An arginine near the target's N terminus brings a long, charged side chain to a site that also offers hydrophobic helix faces, a strand and a C-terminal tail. The target is a thioesterase domain-containing protein from Sphingomonas, and the design is a 65-residue minibinder.

Target sequence: MAIWTRPIDLAQLNTLGEGVLPGLLEIEFTDHGDDWLRARMPVGRKVHQPFGRLHGGASVVLAETVASVAGAMAVPDGKVTVGLDINANHVRAARDGYVHATAKAEQLGRTTQVWTIRIEDDAGKLICLSRMTAAVIDAAAG

Starting binder: SFVVLNIYVDGATKAELKRTIRLVKRILKSKRFRDSKALKEGLKYFEENEDKPEKVKKFIVAAPS

This is the structural model for those sequences.
Amino acid sequence: MAIWTRPIDLAQLNTLGEGVLPGLLEIEFTDHGDDWLRARMPVGRKVHQPFGRLHGGASVVLAETVASVAGAMAVPDGKVTVGLDINANHVRAARDGYVHATAKAEQLGRTTQVWTIRIEDDAGKLICLSRMTAAVIDAAAG
Amino acid sequence: SFVVLNIYVDGATKAELKRTIRLVKRILKSKRFRDSKALKEGLKYFEENEDKPEKVKKFIVAAPS
């Protein structure tokens, strides 16, 4: 059963980052399934740590971006999600090519969501494993 | 935190479109979205097409102002 409350339009989702952090890192949404959303990020100089490997913080930006967008697509009209917590375990280096983040829904509650994000290199090897918790709130609040 | 609002219509009854218009107006009163160009343009589109709700097709994706 698909979790999305509206169809996924990858081209439209890819406009969200224009001129701000996700676009600056060239994050691109690439694919989706019934309970997951995927994006990629190129690994080059702008996301390298000082010794030429993917910066762990850039992996977290990718993970949070994909899970936050996925969460927003899985709530009723008039609701938004706000990230509360994200963790990350960095388990393999990456130097070039792309890394691919898949955010998969673990729990979609009325007021909270839990997402697991796996980031893999072009060969499918795990780079980073994250979990994100988001709150579901009324878009008109505040 | 990365906050995204989306509103999707692909064919509607008159009642459904009216409800969507009221929802977007309420969101536009909030501090979070009151300056959203995407929501203002979407509202205008919905209002201009109230007489043919079954033909409405619009996907709004908005970030907070």
């Amino acid at each position: 059963m698909a979790i999305w409350t509206r169809p996924i339009d990858l081209a439209q989702l890819n406009t969200l980052g224009e001129g701000v952090l996700p676009g600056l890192l060239e994050i691109e949404f690439t694919d989706h399934g019934d309970d997951w959303l995927r994006a990629r990020m190129p690994v080059g100089r702008k996301v390298h740590q000082p010794f030429g490997r993917l910066h762990g913080g850039a992996s977290v930006v990718l993970a949070e971006t994909v899970a936050s967008v996925a969460g927003a697509m899985a709530v009723p009209d008039g609701k938004v999600t706000v990230g509360l917590d994200i963790n990350a375990n960095h388990v393999r280096a990456a130097r070039d090519g792309y890394v691919h983040a898949t955010a998969k829904a673990e729990q979609l509650g009325r007021t909270t969501q839990v997402w697991t994000i796996r980031i893999e290199d072009d060969a499918g090897k795990l780079i980073c494993l994250s979990r994100m918790t988001a709150a579901v709130i009324d878009a008109a609040a505040g | 935190s990365f906050v995204v609002l989306n509103i999707y219509v692909d064919g509607a009854t008159k009642a459904e479109l009216k409800r969507t218009i009221r929802l977007v107006k309420r969101i536009l009163k909030s501090k979070r979205f009151r300056d959203s160009k995407a929501l203002k343009e979407g509202l205008k589109y919905f209002e201009e097409n109230e007489d043919k709700p079954e033909k409405v097709k619009k996907f709004i994706v908005a970030a907070p102002s």

All structures and mutation effects here are computer predictions, not measurements. Mutations are always in the binder, and each variant is built on the current lead, the best design so far.

## Variant 1: F33L and F59M

Binder F33 rests on target V80 and A139, while binder F59 meets target R6, D9, Q12 and M73. Is the variant with F33L and F59M predicted to bind more tightly than the starting design?

No, predicted binding is weaker, and the start remains the current lead. The variant cannot be placed reliably on the target, so lost aromatic packing is only a possible cause.

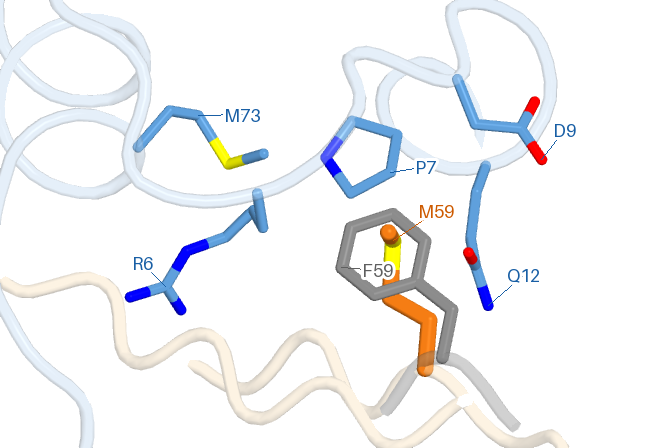
F59M beside target R6, P7, D9, Q12 and M73, with the old side chain gray, the new one orange and target residues blue. Each close-up shows one of several predicted models, with close polar atoms joined by dashes; the text counts only contacts that most of the models share.

## Variant 2: F2V and V3L

Binder F2, in a loop, lies against target P22, T65, S68 and V69. Binder V3, on the first strand, touches target V80 and V82. Weaker or stronger: the binder with F2V and V3L?

Weaker, by prediction, and both mutations are dropped. No dependable binding geometry emerges. Valine may be too small to replace the ring, though the leucine could also be responsible.

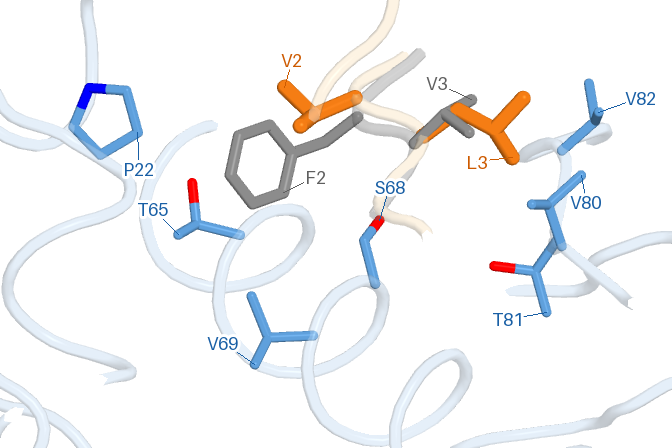
F2V and V3L with target P22, T65, S68, V69, V80 and V82.

## Variant 3: N6R and F59N

On the first strand, binder N6 touches target M73 and hydrogen-bonds to target R6 and the A72 backbone. On the second, binder F59 covers target R6, D9, Q12 and M73. Do N6R and F59N affect binding?

They seem to: predicted binding improves, and both are kept. The new arginine hydrogen-bonds to the backbone of target P7 and M73, the asparagine adds a hydrogen bond to target Q12, and binder Y8 gains one to target D77. Better polar pairing probably helps, but neither mutation can be credited alone.

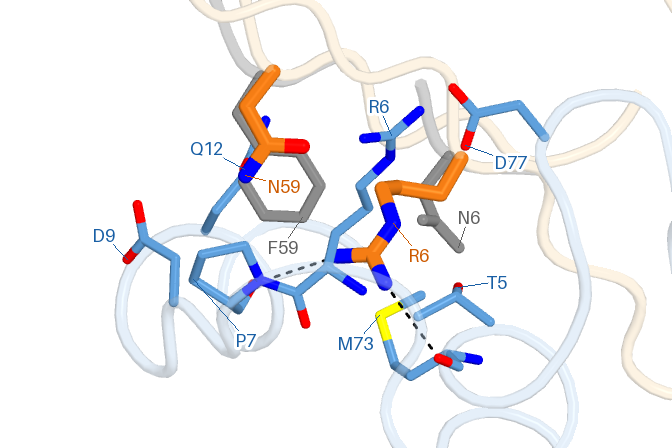
N6R and F59N with target R6, P7, Q12, M73 and D77.

## Variant 4: L5T

Binder L5, on the first strand, contacts target G78, V80 and A139. How does L5T fare compared with the current lead?

It is predicted to fare about equally, so leucine stays. Threonine still touches target A139 and hydrogen-bonds to the target K79 backbone, while binder R6 gains a backbone bond to target G78. These bonds may offset the lost packing.

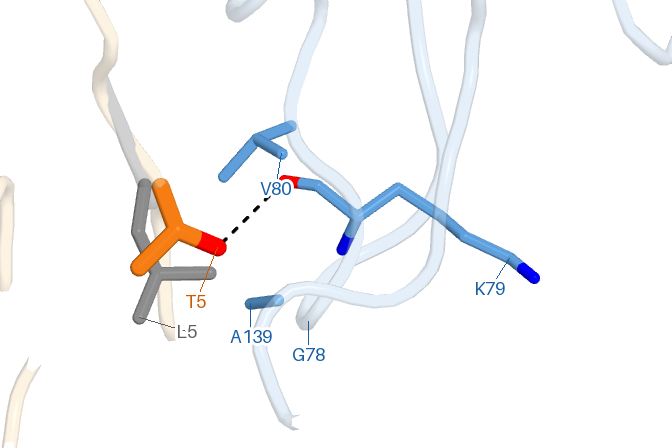
L5T with target G78, K79, V80 and A139.

## Variant 5: N59P and V61F

Binder N59 hydrogen-bonds to target Q12, and its strand neighbor V61 sits against target Q12 and L16. Do N59P and V61F make the binder less effective?

Yes, far less effective in the prediction, and neither is retained. The complex is too uncertain to read. Proline lacks a backbone amide hydrogen and may disrupt the strand, while phenylalanine may crowd the target helix.

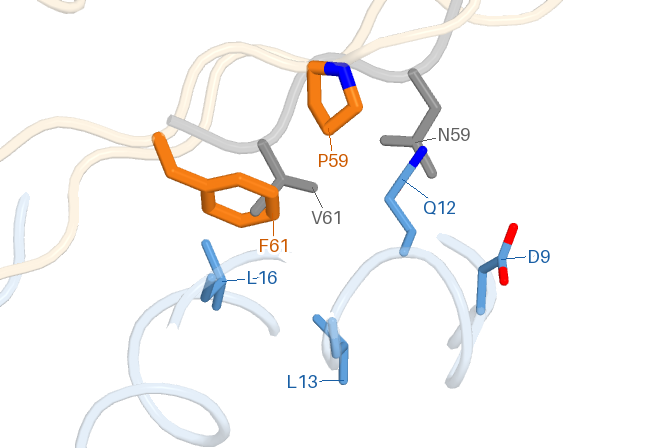
N59P and V61F with target D9, Q12, L13 and L16.

## Variant 6: F2W and F33R

Binder F2 nestles against target P22, T65, S68 and V69, and binder F33 touches target V80. After F2W and F33R, does binding go down?

Yes, predicted binding falls sharply, and the current lead stands. With no trustworthy placement, the reasons are guesses: tryptophan may be too bulky, or arginine's charge may be unwelcome beside a hydrophobic valine.

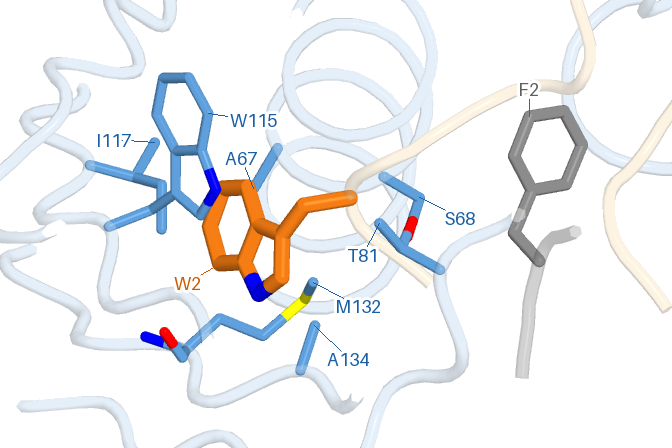
F2W, laid onto the earlier design's pose, with target A67, S68, T81, W115, I117, M132 and A134.

## Variant 7: V3H and F33M

Binder V3 and F33 both touch target V80, and the valine also reaches target V82. Is the variant with V3H and F33M expected to bind more tightly than the current lead?

No, expected binding is much weaker, and the pair is discarded. Its position on the target is unresolved. Polar histidine may suit the two target valines poorly, although the methionine's effect cannot be separated out.

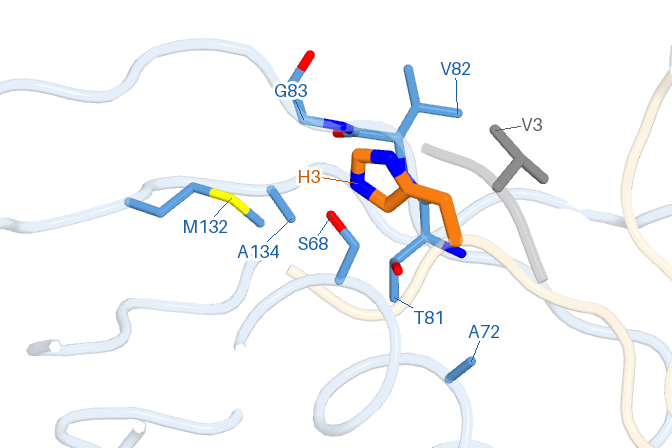
V3H, laid onto the earlier design's pose, with target S68, A72, T81, V82 and G83.

## Variant 8: V4Y, R26I and N59S

Binder V4 contacts target L16 and A72, binder R26 forms a salt bridge from its helix to target D138, and binder N59 bonds to target Q12. Weaker or stronger: the binder with V4Y, R26I and N59S?

Much weaker, as computed, and none is carried forward. No clear arrangement is found. Isoleucine cannot form the salt bridge, tyrosine may be oversized, and serine may be too short to reach its partner.

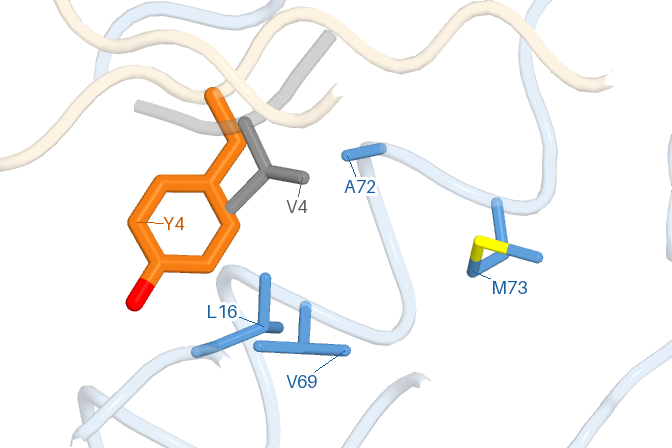
V4Y with target L16, V69, A72 and M73.

## Variant 9: A62V

Binder A62, on the second strand, has no consistent contact with the target. Does A62V affect binding?

It seems to: modelled binding improves, and A62V joins the current lead. The valine only grazes target L16, and binder L5 loses contact with target G78 and A139, so the contacts do not explain the gain. Valine's preference for strands might steady this segment.

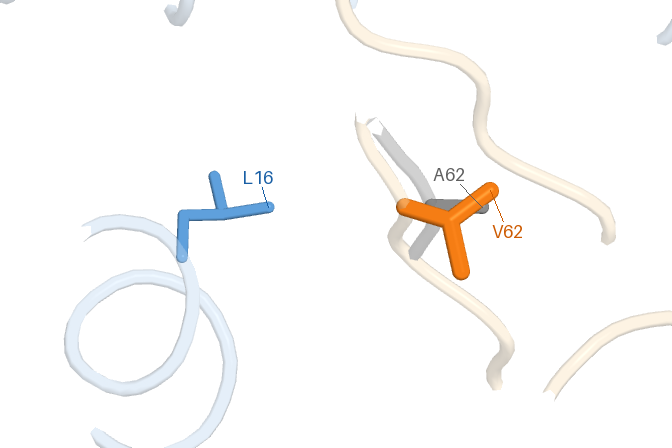
A62V with target L16.

## Variant 10: I27V and V61L

Binder I27, in the helix, leans on target A139 and A140, while binder V61 meets target Q12 and L16. How does the variant with I27V and V61L fare?

It fares better in the prediction, and both are adopted. Leucine keeps the old partners and adds target L13, while the new valine retains only target A139. Binder F2 gains target L16, and binder F33 leaves target V80. Fuller coverage of the target helix is a plausible reason, though neither mutation is tested alone.

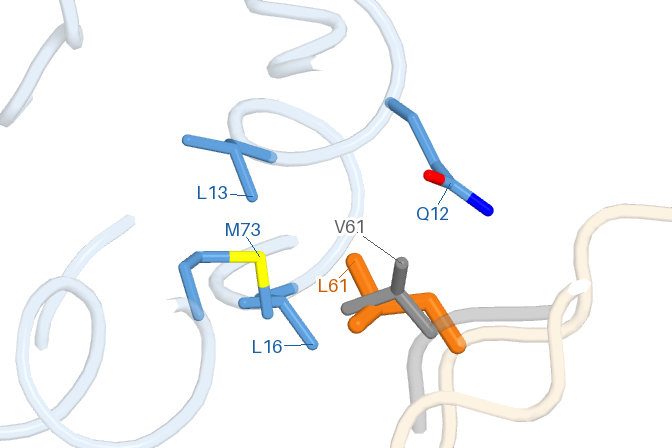
V61L with target Q12, L13, L16 and M73.

## Variant 11: V4I and R32E

Binder V4 sits against target L16 and A72, and binder R32, in a loop, hydrogen-bonds to the backbone of target A141. Do V4I and R32E render the binder less effective?

Yes, it is predicted to be far less effective, so both are rejected. Isoleucine trades target L16 for V69, and glutamate makes no lasting contact. An acid cannot donate arginine's hydrogen bond and may be repelled near the target's C terminus. The shifted packing could also contribute.

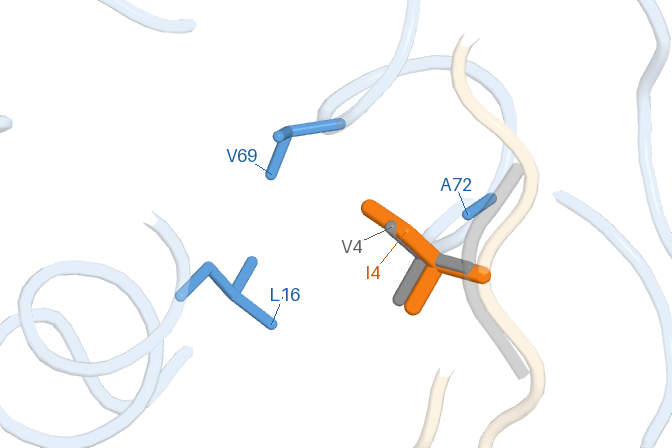
V4I with target L16, V69 and A72.

## Variant 12: R34K, A63M and P64A

Binder R34, in a loop, and A63 and P64, on the second strand, have no stable target partners. After R34K, A63M and P64A, does binding go down?

No, predicted binding goes up instead, and all three are kept. Methionine reaches target L16, while the other two still make no regular contact. Extending the hydrophobic surface may explain the gain, but indirect effects of the other mutations remain possible.

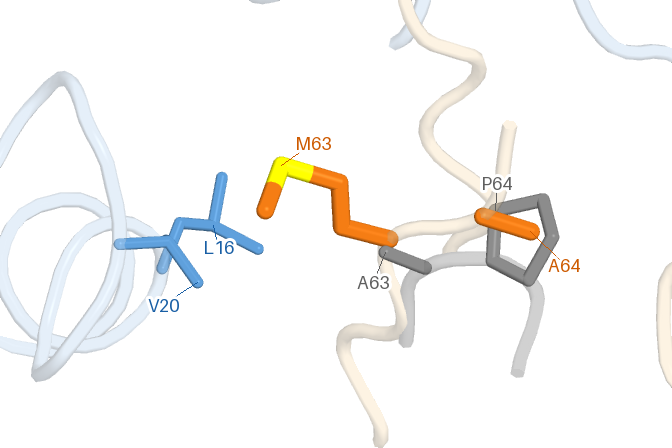
A63M and P64A with target L16 and V20.

## Variant 13: V27I, N59F and L61T

Binder V27 touches target A139, binder N59 bonds to target Q12, and binder L61 spans target Q12, L13 and L16. With V27I, N59F and L61T, is binding predicted to be tighter?

No, it is computed to be far weaker, and the current lead holds. Phenylalanine only brushes target Q12. Threonine hydrogen-bonds to that glutamine but loses target L13, and although isoleucine regains target A140, binder R32 loses its bond to the tail. A poorer fit along the target helix likely contributes.

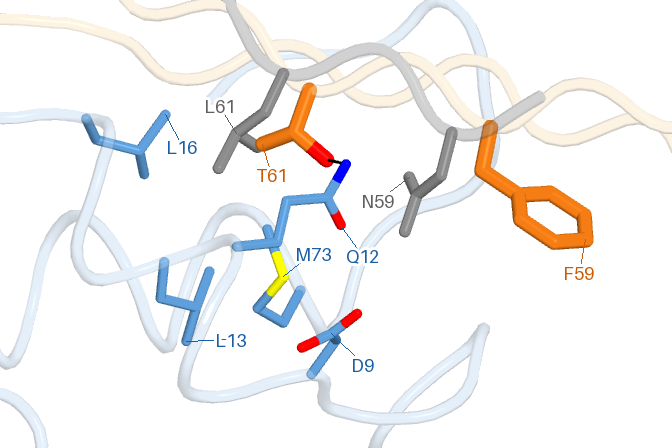
L61T and N59F with target D9, Q12, L13, L16 and M73.

## Variant 14: R26M and I60E

Binder R26 pairs with target D138 and touches target A140, while binder I60 just skims target Q12. Weaker or stronger: the binder with R26M and I60E?

Far weaker, by prediction, and neither stays. The modelled complex is unreliable. Losing the salt bridge is a reasonable suspect, as in variant 8, but glutamate could also unsettle the second strand.

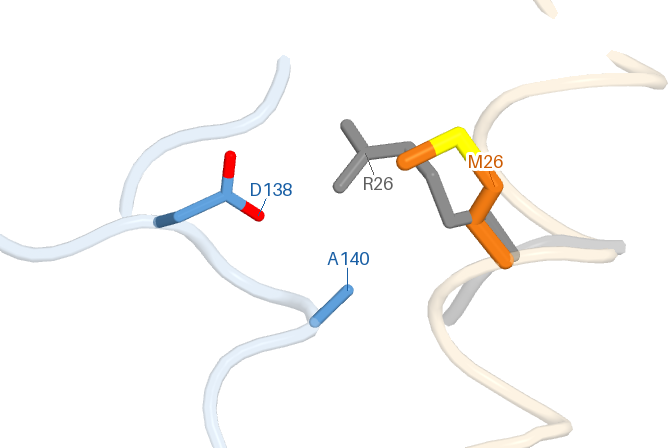
R26M, laid onto the earlier design's pose, with target D138 and A140.

## Variant 15: R6F and L61A

Binder R6 hydrogen-bonds to target T5 and the backbone of target P7 and M73. Binder L61 covers target Q12, L13 and L16. Do R6F and L61A affect binding?

They seem to: predicted binding weakens, and both are set aside. Phenylalanine lies against target R6, L13, A72 and M73 but lacks arginine's side-chain hydrogen bonds, and alanine reaches only target Q12. The ring's packing apparently fails to repay the combined losses.

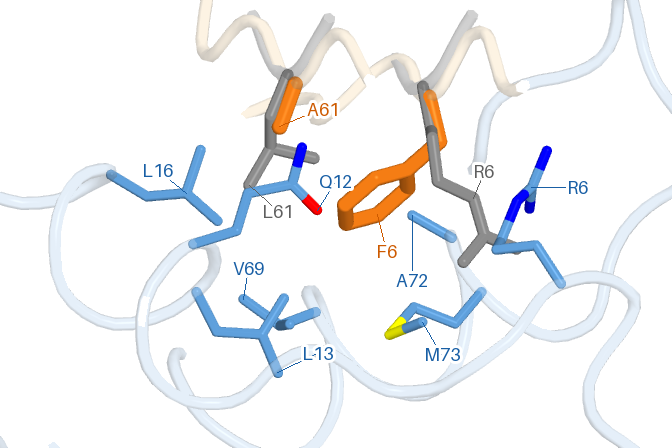
R6F and L61A with target R6, Q12, L13, L16, A72 and M73.

## Variant 16: N59E and M63F

Binder N59 hydrogen-bonds to target Q12, and binder M63 rests on target L16. How does the variant with N59E and M63F fare against the current lead?

It is predicted to fare worse and is not adopted. Glutamate loses the bonds to target Q12 and sits near the similarly charged target D9. Phenylalanine extends to target V20 and P22, but binder R32 loses its bond to the tail. Repulsion and lost hydrogen bonds probably outweigh the added packing.

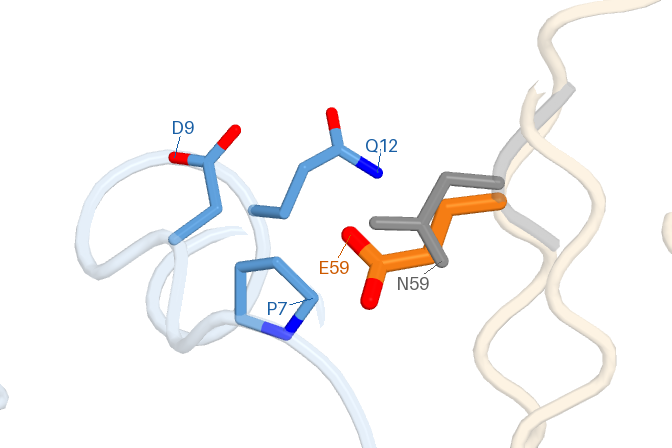
N59E with target P7, D9 and Q12.

## What this target wants

The best design is variant 12, which carries N6R, I27V, R34K, F59N, V61L, A62V, A63M and P64A. It is predicted to bind far better than the start, with a confidently modelled interface.

Final binder: SFVVLRIYVDGATKAELKRTIRLVKRVLKSKRFKDSKALKEGLKYFEENEDKPEKVKKNILVMAS

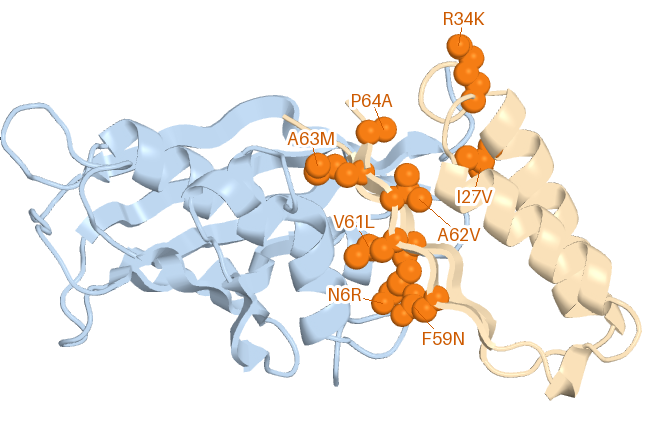
The final complex, with the target pale blue, the binder pale orange and side chains that differ from the start as orange spheres.

The predictions favor a hydrophobic stretch near the binder's N terminus: F2 against target T65, S68 and V69, then valines at positions 3 and 4 against target V80, L16 and A72. Binder position 5 accepts leucine or threonine. On the second strand, they favor leucine at 61 and methionine at 63 over target L16, with valine at 62, the only improvement traced to a single mutation.

Around this packing, the favored side chains are polar: arginine at binder position 6 for the target backbone, asparagine at 59 for target Q12, and arginines at 26 and 32 for target D138 and the A141 backbone.

The predictions argue against resizing binder residues 2 to 4, shortening residue 61, putting proline in the second strand, replacing those arginines, or placing an acid near target D9. Every variant replacing binder F33 also fares worse, although that residue is absent from the final interface. Each warning comes from mutations made together, so none is established for one position alone.